# Side-chain edits to a helical minibinder against a bacterial DUF6429 protein

A tryptophan ends the chain of the target, a bacterial DUF6429 domain-containing protein, and marks one edge of the binding site. Beside its loop lies a helical face rich in leucine and methionine, with a tyrosine- and asparagine-bearing loop on another flank. All structures and binding outcomes described here were computed, and none was measured.

Target sequence (possibly a single domain of the protein): MDKTDAKIAMEELTMMLIYLSHFTEQDRFANKDDKYAWKGYNFDVLNKLDEKDYIRQGSHRAKSMYITKEGEVKAKELLEKYNIADW

Starting binder, 91 residues: EREEEEEEEKEEIDERLAQLLKVLFEQMEELEKEMKEGKDQEKFKKRFLKFYKLFAVLLPVVEEGGATSPDVRSLLRAMRGRAERLKRFFQ

Here is the predicted structure of the unmutated complex.
Amino acid sequence: MDKTDAKIAMEELTMMLIYLSHFTEQDRFANKDDKYAWKGYNFDVLNKLDEKDYIRQGSHRAKSMYITKEGEVKAKELLEKYNIADW
Amino acid sequence: EREEEEEEEKEEIDERLAQLLKVLFEQMEELEKEMKEGKDQEKFKKRFLKFYKLFAVLLPVVEEGGATSPDVRSLLRAMRGRAERLKRFFQ
Repeated sequence: MDKTDAKIAMEELTMMLIYLSHFTEQDRFANKDDKYAWKGYNFDVLNKLDEKDYIRQGSHRAKSMYITKEGEVKAKELLEKYNIADW
Repeated sequence: EREEEEEEEKEEIDERLAQLLKVLFEQMEELEKEMKEGKDQEKFKKRFLKFYKLFAVLLPVVEEGGATSPDVRSLLRAMRGRAERLKRFFQ
């Protein structure tokens, strides 16, 4: 992959890391399937993932983001692509 | 100018790398803490290997992306040392 592919690879790495570091809500009334992650990544990268509907950032004040079902599927595909799948 | 575009692109890549490395380092530290608390070692080993593999994918991206700042290079060196130590612990 070349330098243009390096930017794409970093976006893919970010999506995988978001998924691997996800957490769920501890409230007993919360949906246990809903996955969240802390913000702390480059805003331009997060905006691109949000545009693709892989995450939802919510307000600018929010410190966490929601991982969509599409984002979870994409992260698992990326983990397989990079040979990092569940073992 | 053309040179300024290349400089801005390098700074953008360095910023993204620094943020990724910071998060990755924090996750590896958290795994080390949980391991020392005597929790399920197989579960933590699998998680560590996933983060270690992510780090291994990141290295070629940095090398092919050209020169990086001294701060990013220093962080990479520290991360490599930590990752290698933890890898041996989990083997």

In the starting model, binder helix 1 ran along target K7, M10, L13 and L17 and reached the loop at Y41 and N42. Helix 2 shared the nonpolar face and extended to the target's tail, Y82 to W87. Edits always refer to the binder, and target residues are identified as such. Each mutant was compared with the parent, meaning the best design up to that point.

## 1. K50→N, K53→E, E64→G

Computed binding went down with K50→N, K53→E and E64→G. The mutant could not be placed reliably on the target, so only the parent's contacts offer clues. K50 had formed a salt bridge with target D86, K53 had hydrogen-bonded to the backbone of target N83, and E64 had grazed target M1. Removing both lysines may have loosened the hold on the acidic tail, although glycine could also have destabilized helix 2.

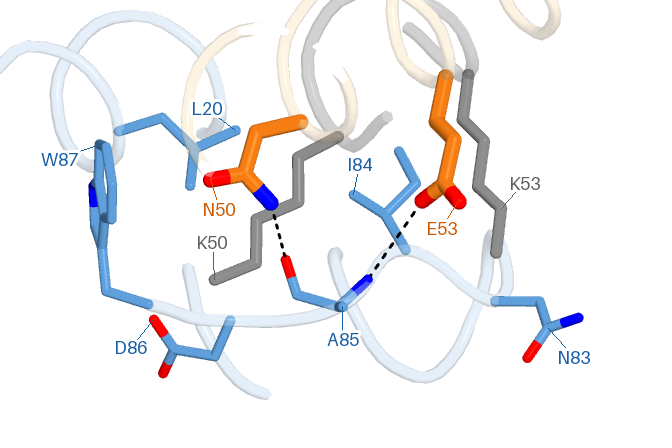
K50→N and K53→E near target L20 and N83 to W87, with old side chains in gray, new ones in orange and target residues in blue. Throughout, dashed lines are the polar contacts of just the one model drawn; only those that persist from model to model count as bonds in the text.

## 2. E9→F, V57→T, E64→L

The combination of E9→F, V57→T and E64→L was strongly disfavored by the calculation, which gave no dependable binding mode. Both glutamates had been peripheral, whereas V57 had rested against target L13 and Y82. Threonine resembles valine in shape but brings a hydroxyl into that nonpolar contact, a plausible cost that could not be separated from the other edits.

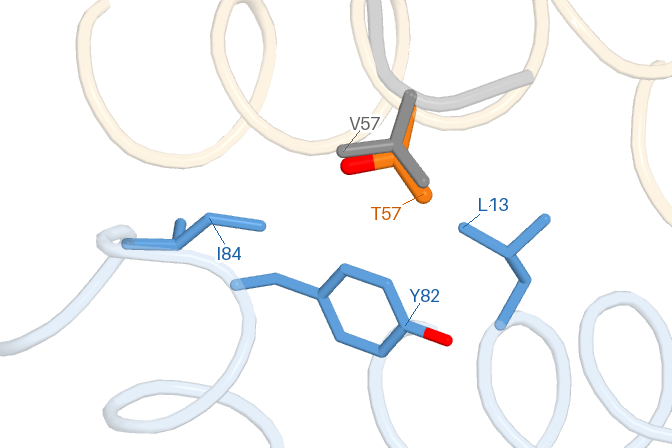
V57→T, overlaid on the parent's pose, with target L13, Y82 and I84.

## 3. R16→Y

R16→Y left predicted affinity essentially unchanged. The arginine in helix 1 had lain against target N42 and V45, close to the like charge of target K48. Tyrosine retained N42 and V45, added target M10 and Y41, and hydrogen-bonded to target T14. However, the salt bridge from binder E12 to target K7 disappeared, and binder Q19 and V23 lost packing at the Y41 loop. Gains and losses apparently cancelled, and the parent was kept.

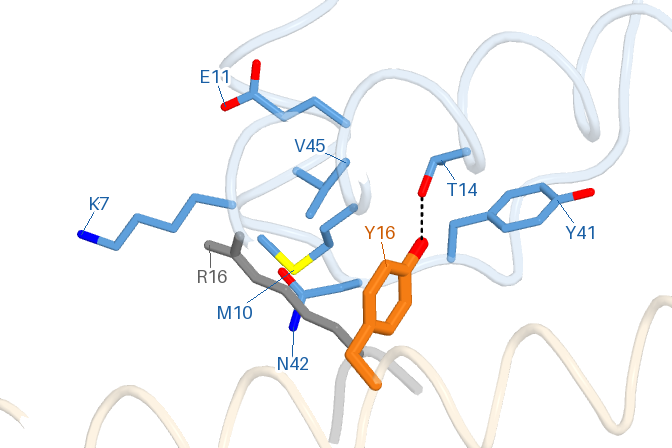
R16→Y among target M10, T14, Y41, N42 and V45.

## 4. I13→G, K46→W, L54→W

Together, I13→G, K46→W and L54→W were predicted to weaken binding sharply. No convincing complex emerged. In the parent, I13 had met target K7, K46 had met target W87, and L54 had sat centrally against target M16, L17 and I84. Tryptophan may have been too large for that central space, while glycine removed a contact and probably some helical stability.

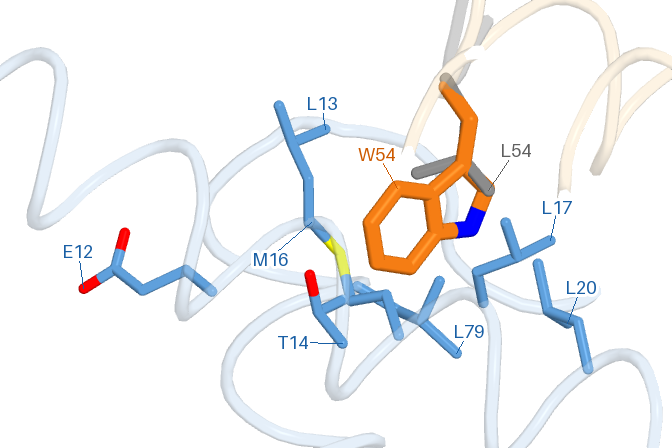
L54→W, superimposed on the parent's pose, with target L13, M16, L17 and L20.

## 5. R47→N

With R47→N alone, predicted affinity decreased and the binder's placement became uncertain. R47, in helix 2, had only brushed target L20, so its contacts did not explain the result. Asparagine's low helix propensity is one possible cause.

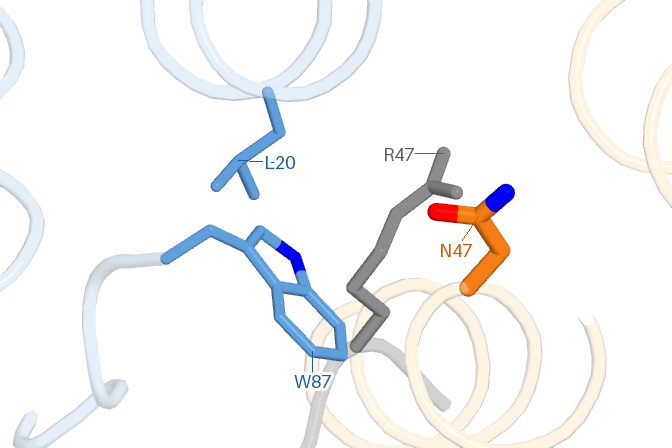
R47→N beside target L20 and W87.

## 6. K53→Y

The single mutant K53→Y was predicted to bind more weakly, again without a trustworthy pose. Lysine had laid its aliphatic stem against target I84 and donated a hydrogen bond to the backbone of target N83. A rigid ring probably could not do both. The loss of this lysine in mutant 1 had also accompanied a decline, consistent with a preference for a flexible, positive donor.

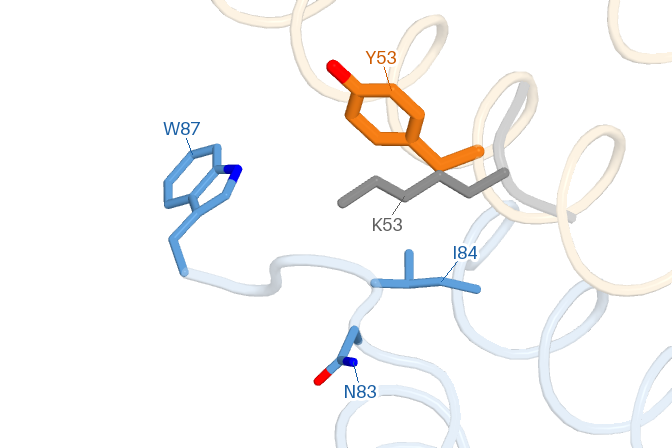
K53→Y next to target N83, I84 and W87.

## 7. Q19→V, V23→T, F51→T

Computed binding fell steeply for Q19→V, V23→T and F51→T, and the complex was left poorly defined. Q19 had hydrogen-bonded to the backbone of target N42, V23 had touched target L17 and Y41, and F51 had covered target L17 and L20. The two threonines reduced the nonpolar surface around target L17, which may have mattered, though no edit was isolated.

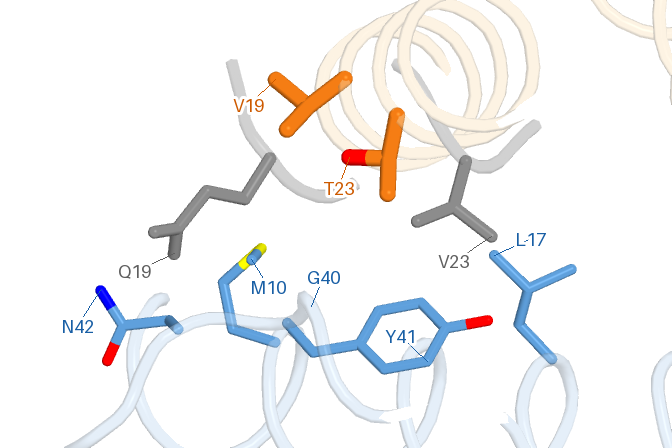
V23→T and Q19→V near target L17, G40, Y41 and N42.

## 8. L20→F

L20→F was predicted to bind much more tightly. The leucine, in the middle of the helix 1 contact face, had reached target L13 and Y41. Phenylalanine gave up Y41 but spread across target M10, L13, T14 and L17, and binder K50 gained contact with target W87. The broad ring presumably filled space along the target helix that leucine had left open. This mutant became the parent.

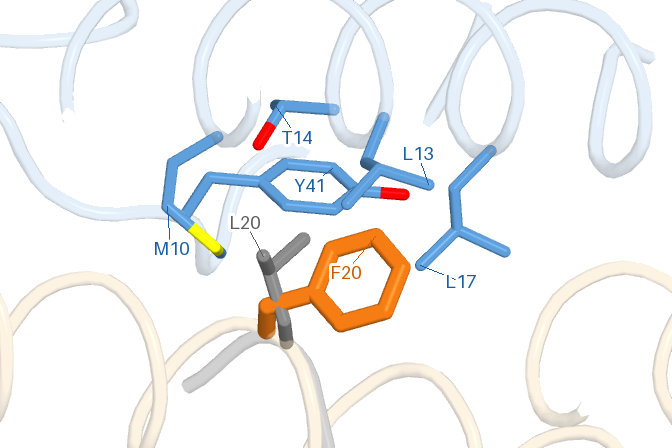
L20→F against target M10, L13, T14 and L17, with Y41 also drawn.

## 9. E6→V, L24→F, L54→K

Introducing E6→V, L24→F and L54→K caused a large drop in predicted affinity, with no credible binding mode. E6 had scarcely reached target K3, and L24 had contacted target L17. L54 had been surrounded by target L13, M16 and L17, so burial of a lysine charge there was the likeliest, though unproven, cause.

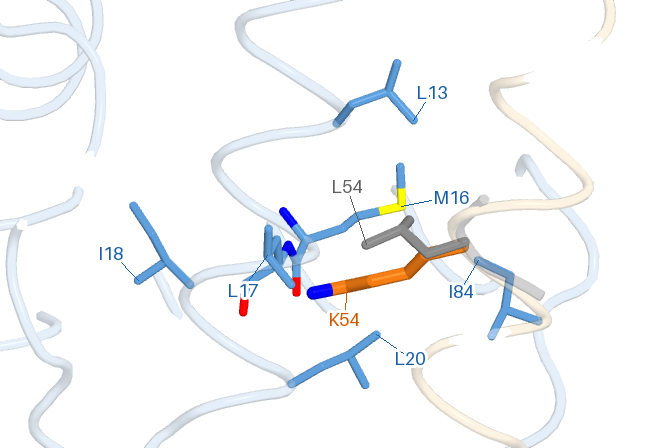
L54→K, placed on the parent's pose, with target L13, M16, L17 and I84.

## 10. L17→A, K50→Q, V57→I

Computed binding went up with L17→A, K50→Q and V57→I. K50 had lain against target L20 and W87. Glutamine kept L20, added target I84 and hydrogen-bonded to the backbone of target A85 and D86. Nearby, binder K46 formed backbone hydrogen bonds to target D86 and W87, and binder R47 met W87 as binder L49 and K53 left it.

I57 retained valine's partners, target L13 and Y82, while A17 nearly relinquished target M10. Better pairing with the tail's exposed backbone may explain the gain, but the edits were not tested separately. All three were carried forward.

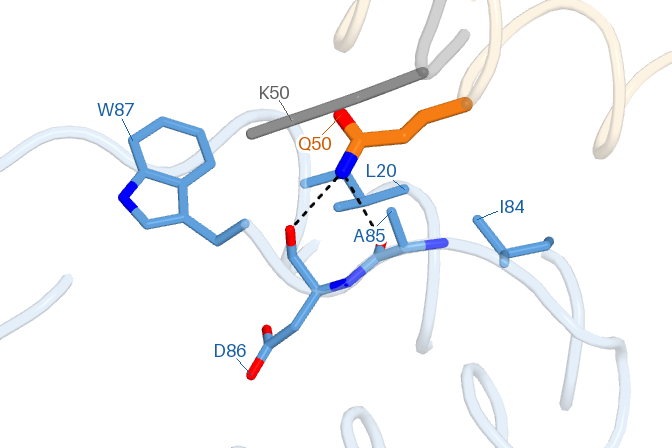
K50→Q with target L20, I84, A85, D86 and W87.

## 11. E9→V, F20→Y, R47→K

The calculation disfavored E9→V, F20→Y and R47→K. V9 added target K7 to the existing contact with target K3, and Y20 touched the same residues as phenylalanine. K47 exchanged target W87 for a hydrogen bond to the backbone of target L20. Binder R16 gained a salt bridge with target E11, but binder K46 lost its bonds to the tail and Q50 its bond to target D86. Those losses, or a hydroxyl in the largely nonpolar site at position 20, could account for the decline.

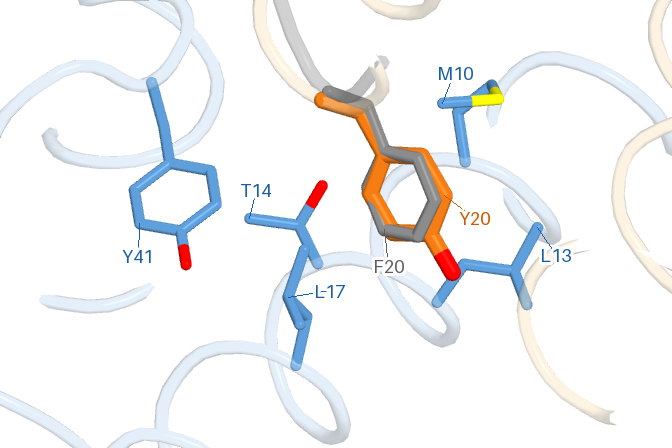
F20→Y with target M10, L13, T14, L17 and Y41.

## 12. F51→V, L54→M, E64→D

F51→V, L54→M and E64→D lowered predicted affinity. Valine made no persistent contact where F51 had covered target L17 and L20. M54 reached L20 but lost target M16 and I84, and the shorter D64 drew back from target M1. Thinner packing at the center was a reasonable explanation, despite new contacts from binder K43 and K46 to target W87.

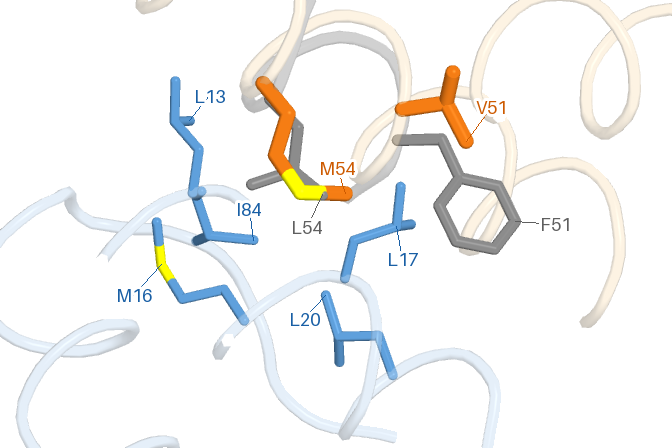
L54→M and F51→V facing target L13, M16, L17, L20 and I84.

## 13. L24→F, K46→R, E64→D

Weaker binding was predicted for L24→F, K46→R and E64→D. F24 simply preserved leucine's contact with target L17, and D64 again retreated from target M1. Arginine kept the charge at position 46 but not the hydrogen bonds to the backbone of target D86 and W87, suggesting that geometry mattered there as well as charge. Binder L54 also lost target L13.

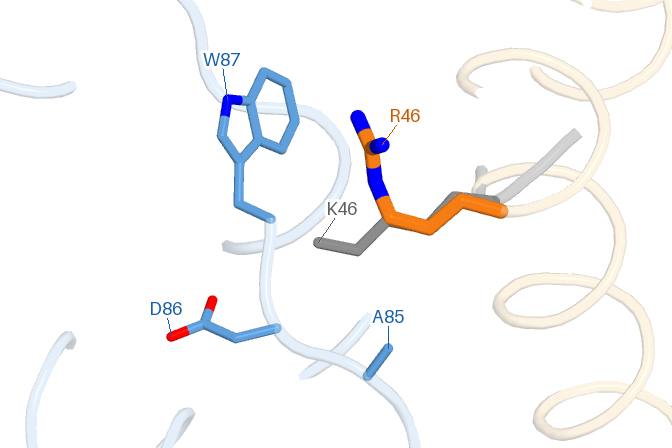
K46→R beside target A85, D86 and W87.

## 14. K46→F, L58→I, E64→D

The mutant carrying K46→F, L58→I and E64→D showed decreased computed binding. F46 leaned on target A85 and W87 but could not donate lysine's hydrogen bonds, and binder Q50 lost its bond to target D86. I58 kept target M10 and L13. Nonpolar contact seemed a poor substitute for bonding to the tail, although E64→D, shared with the previous two mutants, may have contributed to all three declines.

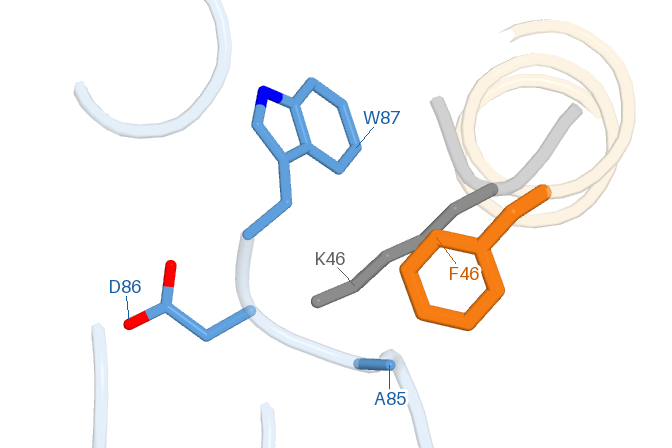
K46→F alongside target A85, D86 and W87.

## 15. Q19→P, V23→M, L58→S

Q19→P, V23→M and L58→S made no appreciable difference to computed binding. Proline stayed against target Y41 and N42 without glutamine's hydrogen bonds, M23 kept Y41 but left target L17, and S58 largely withdrew from target M10 and L13. New hydrogen bonds, from binder E15 to target N42 and from binder R47 to target L20, may have compensated. Even so, the contacts did not fully explain the tolerance of a helical proline. The parent was retained.

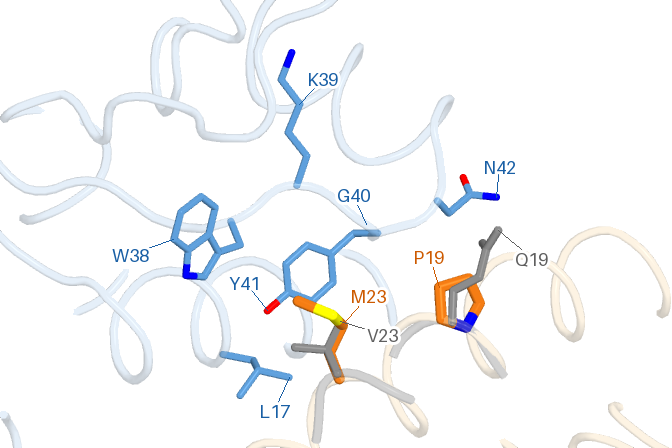
Q19→P and V23→M with target L17 and the W38 to N42 segment.

## 16. I13→D

On its own, I13→D was predicted to weaken binding. Isoleucine had fitted against target A6 and K7, whereas aspartate only skimmed target K3. The salt bridge from binder E12 to K7 also broke, and binder L54 lost target I84. Despite the nearby lysines, this position appeared to need nonpolar bulk more than a complementary charge.

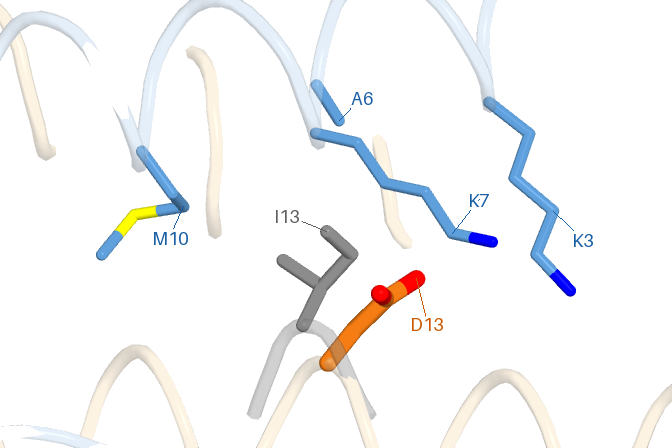
I13→D near target K3, A6, K7 and M10.

## 17. Q19→Y, L54→F, L58→I

Predicted affinity decreased with Q19→Y, L54→F and L58→I. Y19 remained against target Y41 and N42 without the hydrogen bonds to N42, and I58 kept leucine's partners. F54 added target L20, but binder Q50 lost that residue, F51 lost target L17 and Q27 lost target S21. The larger ring may have displaced its neighbors. No replacement of L54 had appeared in a favored mutant, though none had been made alone.

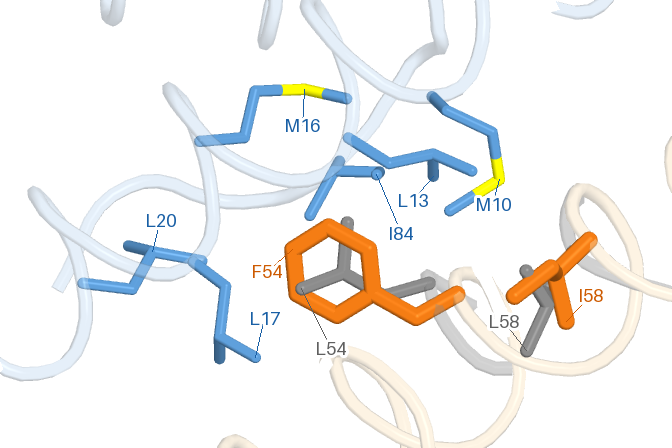
L54→F and L58→I against target M10, L13, M16, L17, L20 and I84.

## 18. R16→Y, V23→M, K43→R

R16→Y, V23→M and K43→R were predicted to strengthen binding. Y16 kept arginine's contacts with target M10, N42 and V45 and added target D44. M23 left target L17 and extended along target W38, G40 and Y41, while position 43 stayed clear of the target. Binder K46 gained target A85, and R47 traded target W87 for a hydrogen bond to the backbone of target L20.

Fuller coverage of the Y41 loop probably helped. R16→Y and V23→M had each appeared in a neutral mutant, so the benefit may have depended on their combination or background. All three edits passed into the new parent.

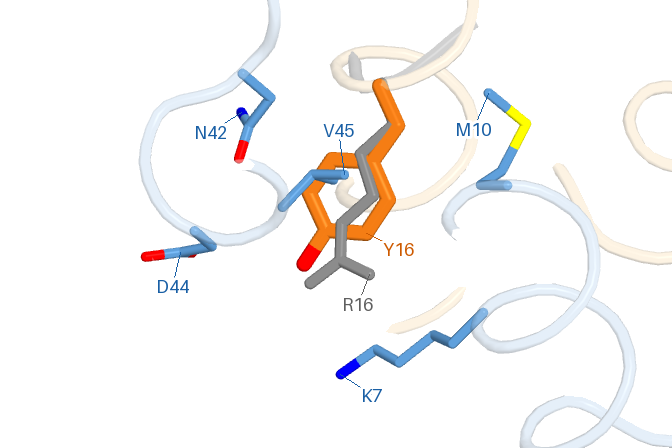
R16→Y with target K7, M10, N42, D44 and V45.

## 19. A78→Q

After A78→Q, computed binding stayed about level. The position lies in helix 3, and neither side chain made lasting contact with the target, which was consistent with the lack of effect. The edit was not kept.

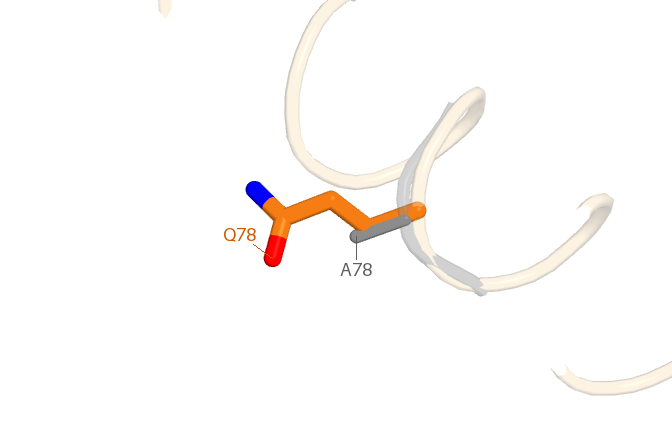
A78→Q, with no target residue near enough to be drawn.

## The final design and what the target favors

Mutant 18 was the best design overall. It carried R16→Y, L17→A, L20→F, V23→M, K43→R, K50→Q and V57→I, had a confidently modelled interface, and was predicted to bind far more tightly than the starting binder.

Final sequence: EREEEEEEEKEEIDEYAAQFLKMLFEQMEELEKEMKEGKDQERFKKRFLQFYKLFAILLPVVEEGGATSPDVRSLLRAMRGRAERLKRFFQ

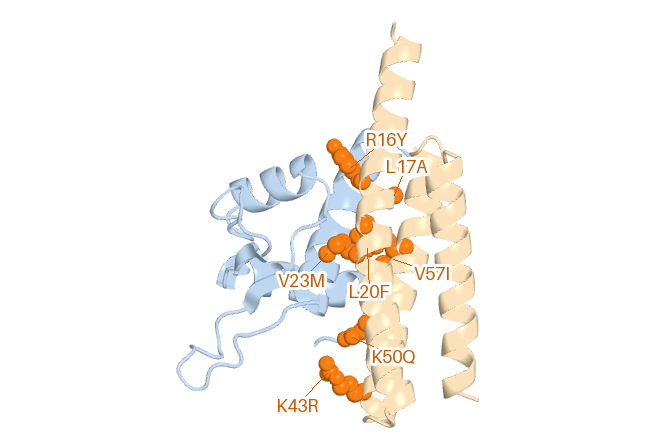
The final complex, with the target in pale blue, the binder in pale orange and side chains that differ from the start as orange spheres.

The predictions favored a closely fitted nonpolar center over target M10, L13, M16 and L17. Phenylalanine at binder position 20 had the clearest support, with F51, L54 and I57 alongside it and I13 against target A6 and K7. At the target's tail, they favored flexible hydrogen-bond donors, K46, Q50 and K53, directed at the backbone, with arginine retained at 47. At the Y41 loop, the favored combination was Y16 and M23 flanking Q19.

Aspartate at 13, asparagine at 47 and tyrosine at 53 were each disfavored alone. On the less certain evidence of combined edits, the predictions also argued against charge or aromatic bulk at 54, small side chains at 51, hydroxyls at 20 and 57, replacing K46, and shortening E64.